Q: What chemical problem does this site pose?

A: The target, a DUF3224 domain-containing protein from Amycolatopsis magusensis, offers a strand edge beside a hydrophobic surface dotted with polar groups. A minibinder has to satisfy backbone hydrogen bonds and cover oily side chains without stranding a charge. All structures and outcomes here are model predictions, untested by experiment.

Q: The target sequence is: MKVLAGRFVLDLWEEDVYDEQEGIRLLRIRNKRTFEGDLQGTVKANRLQTRTPGGLVAYVGMERVRAEIEEGGCAFALRHSAVGDASIGSASIDVVPGSGTRELRGSRPAEVESPGPAE

The starting binder is: SIEATLKTSVRLKKSRGGPPPVDMTIDFTLPADDDTSPLEILLALLRAGQDAIDRAMISLAAAENEDEEDEVILAGSTTERFRFN

Folding the sequences together gives this model.
Amino acid sequence: MKVLAGRFVLDLWEEDVYDEQEGIRLLRIRNKRTFEGDLQGTVKANRLQTRTPGGLVAYVGMERVRAEIEEGGCAFALRHSAVGDASIGSASIDVVPGSGTRELRGSRPAEVESPGPAE
Amino acid sequence: SIEATLKTSVRLKKSRGGPPPVDMTIDFTLPADDDTSPLEILLALLRAGQDAIDRAMISLAAAENEDEEDEVILAGSTTERFRFN
Repeated sequence: MKVLAGRFVLDLWEEDVYDEQEGIRLLRIRNKRTFEGDLQGTVKANRLQTRTPGGLVAYVGMERVRAEIEEGGCAFALRHSAVGDASIGSASIDVVPGSGTRELRGSRPAEVESPGPAE
Repeated sequence: SIEATLKTSVRLKKSRGGPPPVDMTIDFTLPADDDTSPLEILLALLRAGQDAIDRAMISLAAAENEDEEDEVILAGSTTERFRFN
């Protein structure tokens, strides 16, 4: 058994309320997170979310994960949905089948991406 | 199975006239068996971290509904354990 430790930081949380009626808000949310330490990577996510005046929150979203695992990096997408309030909730977070990229060796040529600021 | 322990610190900087910025960090520890794959560990972290973010955002939304005065909601530290199969 081993213990992994690190830090998870919320880098960006942008909300755009694009519809509101009777206290019911529909939002687009863009967020970014970084994890570092024994595990390293980033997550970029977009959600569509509803907030109700009664305190219920519900959303769906897609997240791009880029992480350093084993002999290099990998990237994949997550499908995410949730609903709940202060007392109860449920969520589903799943890897999108077929979304994995980056060669760890010998399976496919490495994908060449446009240069990004994360270099 | 994987059990994650997260210690969450949230700091809010209130600014009247716009949505408050959120400054959140989560320190984590993840005990894992040597035969647990790195991907499983990463997914456990991501699930636990997302839950912590969602809980913090629900709290911020509730505070927004209560008072429009210039308030500072100071960060607290909580330790939570999550179990994944």

How do they meet?

A: The binder's second strand pairs with the target's edge, from Lys2 to Leu10, while its helix lies across the target's Phe35, Phe76 and Ile93. Each round makes replacements in the best design so far and is compared with it.

Q: What does P31W+Q50T do?

A: It is expected to enhance affinity, and both replacements carry forward. On the binder's strand, Pro31 only grazes the target, whereas tryptophan rests on the target's Met1 and Val3. In the helix, Thr50 keeps glutamine's hydrogen bond to the target's Arg33. The added nonpolar packing may help, though neither replacement is tested alone.

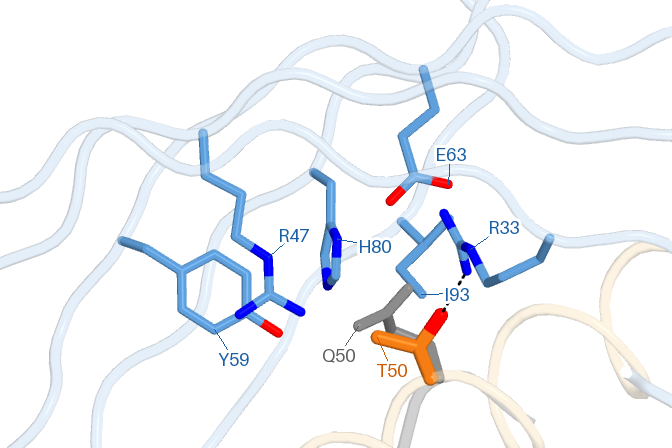
Q50T near the target's Arg33, His80 and Ile93, with the old side chain gray, the new one orange and target residues blue. Throughout, dashed lines are the polar contacts of just the one model drawn; the text goes by what most predictions agree on, which may be fewer bonds.

Q: And I26R+L42E?

A: This design is far less likely to bind, by the model. The binder's Ile26 lies against the target's Phe8, and its Leu42 against the target's Phe35, Ile69 and Phe76. With charges at both positions, no reliable complex emerges, plausibly because burying them is costly.

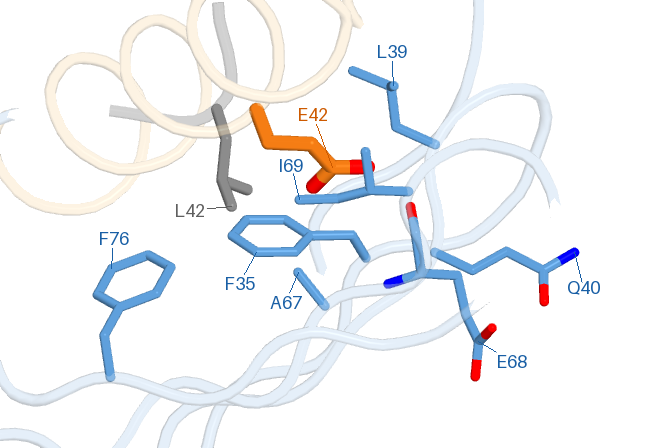
L42E beside the target's Phe35, Ile69 and Phe76.

Q: What about I26S alone?

A: It is predicted to improve binding and is kept. Serine gives up isoleucine's packing on the target's Phe8 but preserves the backbone hydrogen bond, and the binder's Phe28 now reaches the target's Leu39. A smaller side chain may let the strand settle closer.

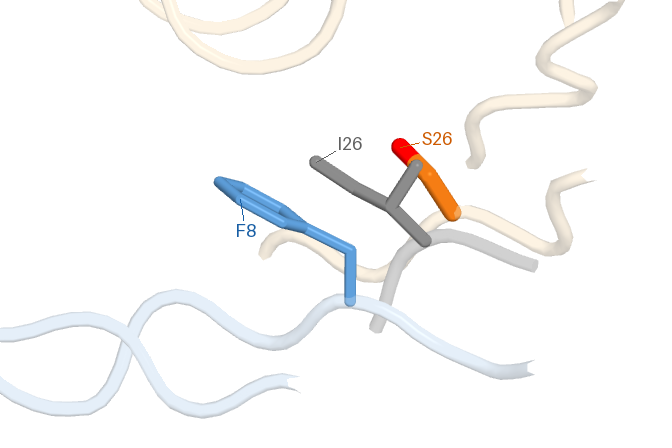
I26S beside the target's Phe8.

Q: How does F28M+L43F fare?

A: It is expected to be a weaker binder. The binder's Phe28 covers the target's Ala5, Gly6, Arg7 and Leu39; methionine shifts to the target's Phe8. In the helix, Phe43 adds the target's Phe76 and Pro115 to leucine's contact with Val95. Losing the flat ring over the strand may outweigh that gain.

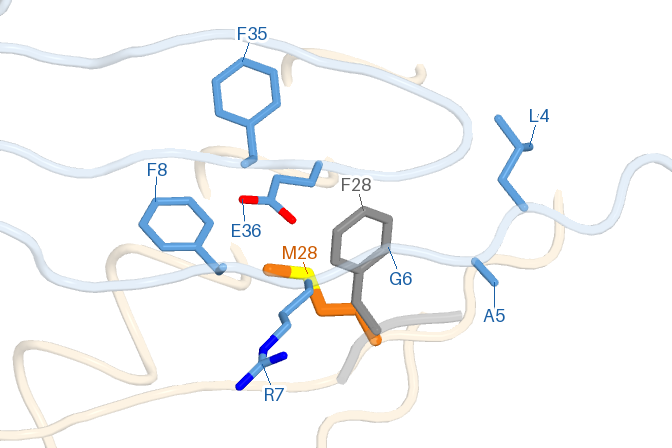
F28M near the target's Ala5, Gly6, Arg7 and Phe8.

Q: And F28K?

A: It is predicted to impair binding severely, and the model cannot place the binder with confidence. Glycine has no side chain, so the target's Gly6 leaves room for a ring to lie flat. Flexible, charged lysine is probably a poor substitute.

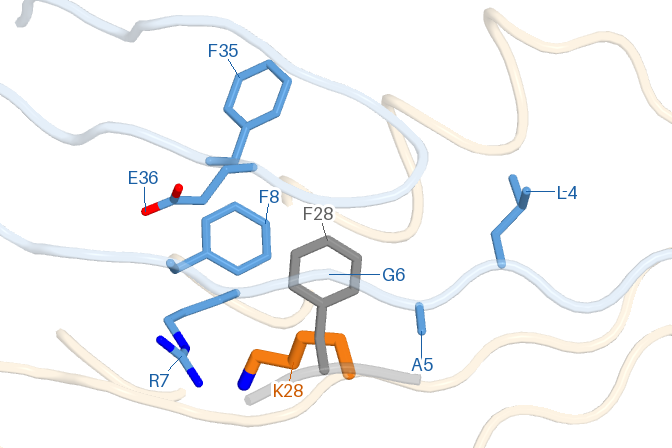
F28K near the target's Gly6 and Arg7.

Q: What happens with L30T+L43W?

A: The pair is expected to reduce affinity sharply. The binder's Thr30 keeps leucine's backbone bond to the target's Leu4, but Trp43 leaves the target's Val95 for Pro115. The binder's Arg47 also loses its hydrogen bond to the target's Ile93 backbone, so tryptophan may be disturbing the helix's fit.

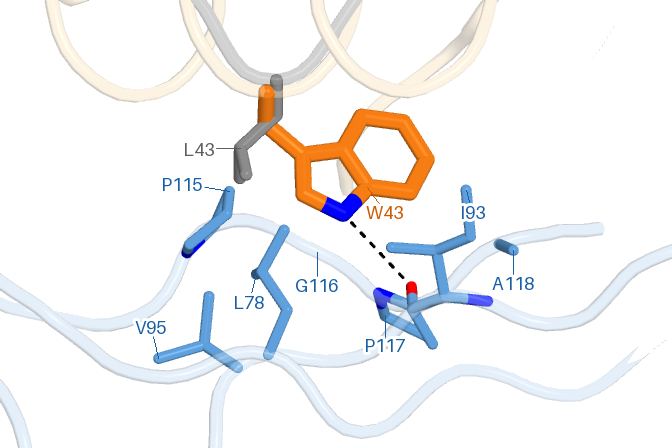
L43W near the target's Val95 and Pro115.

Q: And L30H+G49A?

A: By the model, binding becomes much less likely. Beforehand, the binder's Leu30 pairs with the target's Leu4, and its helical Gly49 just brushes the target's Phe8. Afterward there is no dependable arrangement to inspect, so the cause stays open.

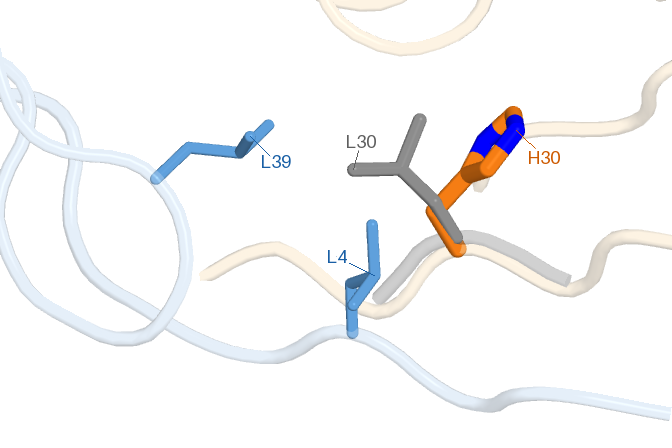
L30H near the target's Leu4 and Leu39.

Q: What does L30F+D34N give?

A: A weaker binder is expected. The binder's Phe30 retains the backbone pairing, and Asn34, in a loop, still hydrogen-bonds to the target's Met1 and Lys2. The binder's Thr50 slips off the target's Ile93, but such small shifts offer no clear explanation.

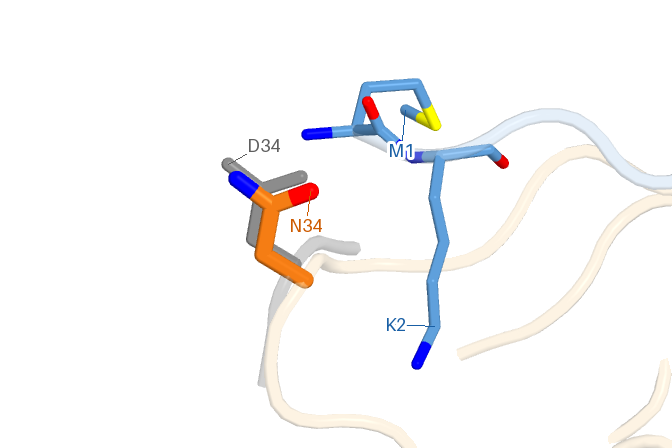
D34N beside the target's Met1 and Lys2.

Q: How about L42V+L45R, both in the helix?

A: They are predicted to impair binding greatly. Both leucines pack against the target's Phe35, and both replacements abandon it. The shorter Val42 also leaves the target's Phe76, while Arg45 bonds to the backbone of the target's Glu36 and Leu39. Those bonds apparently cannot repay the lost hydrophobic cover.

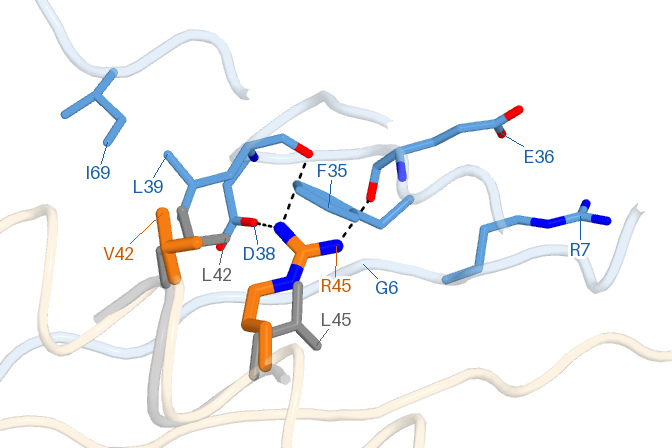
L42V+L45R around the target's Phe35, Glu36, Leu39 and Ile69.

Q: And F28Q+N65Y?

A: This is expected to be a much weaker binder. Glutamine keeps the backbone bond to the target's Gly6 but trades the ring's broad packing for the target's Phe8. Binder position 65 makes no lasting contact either way, which points toward the missing ring.

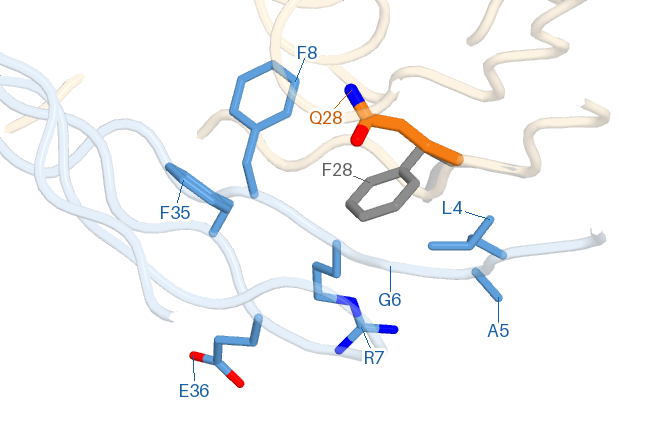
F28Q near the target's Gly6, Arg7 and Phe8.

Q: What comes of S26K+G49W?

A: A large drop in affinity is expected. Lys26 adds packing on the target's Phe8, and Trp49, replacing tiny glycine, spreads over the target's Phe8, Val9, Arg33 and Thr34. However, the binder's Leu45 loses the target's Phe35, and its Ile53 loses Phe8, suggesting that the bulk pushes the helix away.

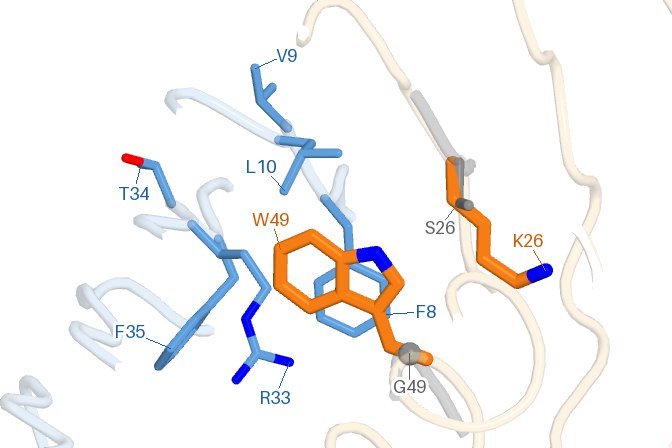
S26K+G49W around the target's Phe8, Arg33 and Phe35.

Q: And F28Q+D34E?

A: The model makes this design less likely to bind. Glu34 keeps aspartate's contacts with the target's Met1 and adds packing on Lys2. Gln28 again leaves the target's Ala5 and Leu39 uncovered, the likelier source of the loss.

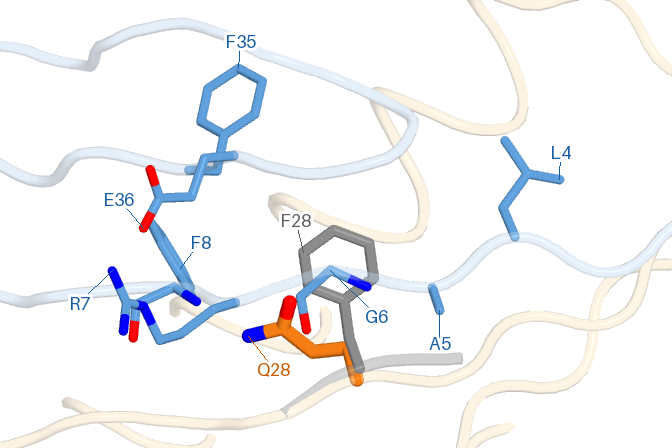
F28Q beside the target's Ala5, Gly6, Arg7 and Phe8.

Q: What about L39F+G49S?

A: It is expected to be a stronger binder, and both replacements stay. At the start of the binder's helix, Phe39 extends leucine's contact with the target's Phe76 to Val95 and Pro115. Ser49 nestles against the target's Phe8 and Phe35 and hydrogen-bonds to Arg33, which glycine's missing side chain leaves no way to match. Either or both may be filling spare room.

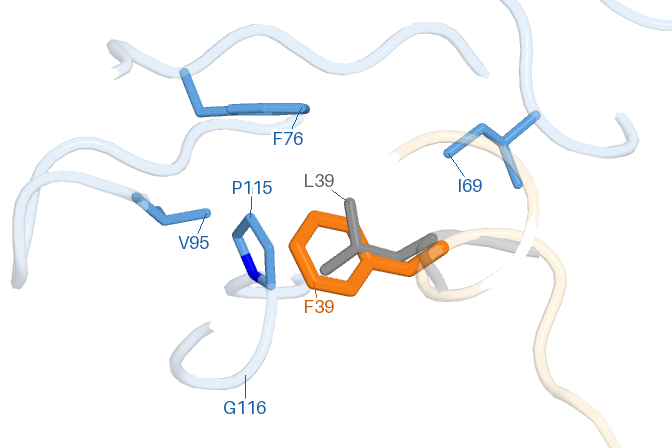
L39F near the target's Phe76, Val95 and Pro115.

Q: And S26D+D54E?

A: It is predicted to impair binding badly. Asp26 keeps serine's contacts but sets a charge against the target's Phe8. In the helix, Glu54 retains the salt bridge to the target's Arg47 yet loses aspartate's hydrogen bond and packing with Tyr59. The extra carbon may misplace the carboxylate, though either replacement could be responsible.

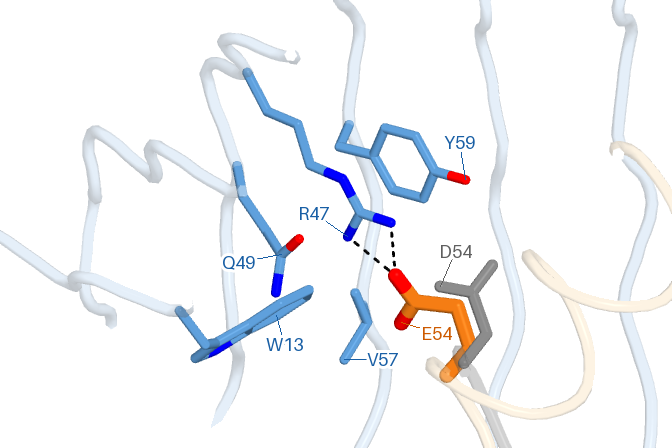
D54E near the target's Arg47 and Tyr59.

Q: How does L43F+M57S do?

A: It is expected to reduce affinity. Phe43 adds the target's Leu78 and Ile93, but the binder's Arg47 loses its bond to that isoleucine's backbone. Farther along the helix, serine gives up methionine's packing on the target's Trp13. Crowding and lost cover are both plausible causes.

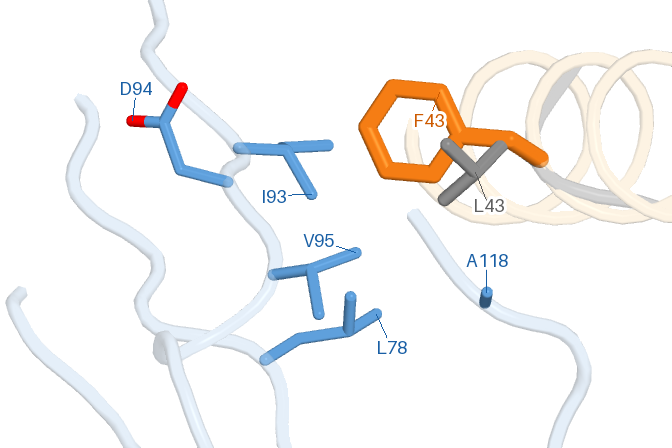
L43F near the target's Leu78, Ile93 and Val95.

Q: And T25V+F28W?

A: Predicted binding is essentially unchanged, so the pair is not adopted. Valine rests on the target's Val9 as threonine does. Trp28 preserves the ring's contacts, adds the target's Leu4 and Asp38, and bonds to the Arg7 backbone, while the binder's Phe39 loses the target's Pro115. Either large aromatic ring seems to suit position 28.

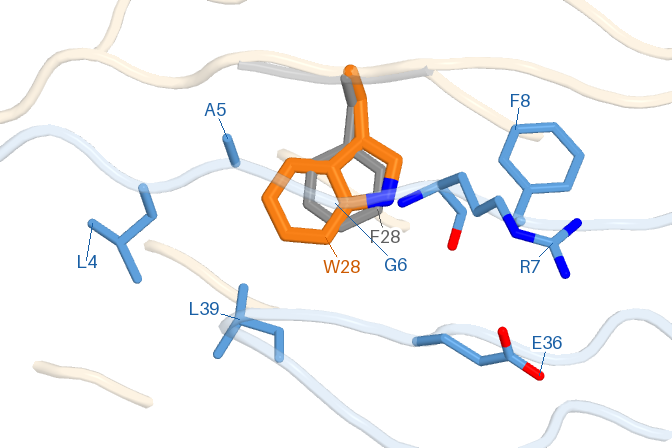
F28W near the target's Leu4, Gly6, Arg7 and Leu39.

Q: Which design is best overall?

A: The one carrying I26S+P31W+L39F+G49S+Q50T, which is expected to be a far stronger binder than the start. Its sequence is: SIEATLKTSVRLKKSRGGPPPVDMTSDFTLWADDDTSPFEILLALLRASTDAIDRAMISLAAAENEDEEDEVILAGSTTERFRFN

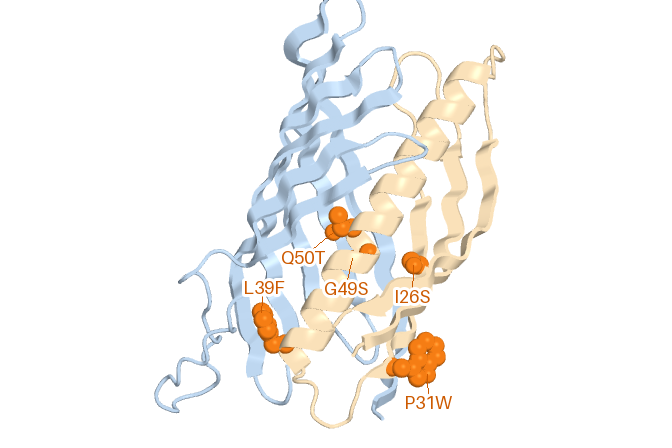
The final complex, with the target pale blue, the binder pale orange and side chains that differ from the start as orange spheres.

Q: What does this target want from a binder?

A: The predictions favor a strand paired along the target's edge, with small, neutral Ser26, an aromatic ring at 28 over the target's Gly6, and Trp31 over its Met1 and Val3. On the binder's helix, they favor hydrophobic Phe39, Leu42, Leu45 and Leu46 across the target's Phe35 and Phe76, and Met57 on its Trp13. Compact Ser49 and Thr50 supply hydrogen bonds to the target's Arg33, and Asp54 engages its Arg47 and Tyr59.

The predictions disfavor losing the ring at binder position 28, most clearly for lysine. With less certainty, since these replacements come in pairs, they also argue against charges at 26, 42 or 45, aromatic bulk at 43 or 49, and replacing Leu30.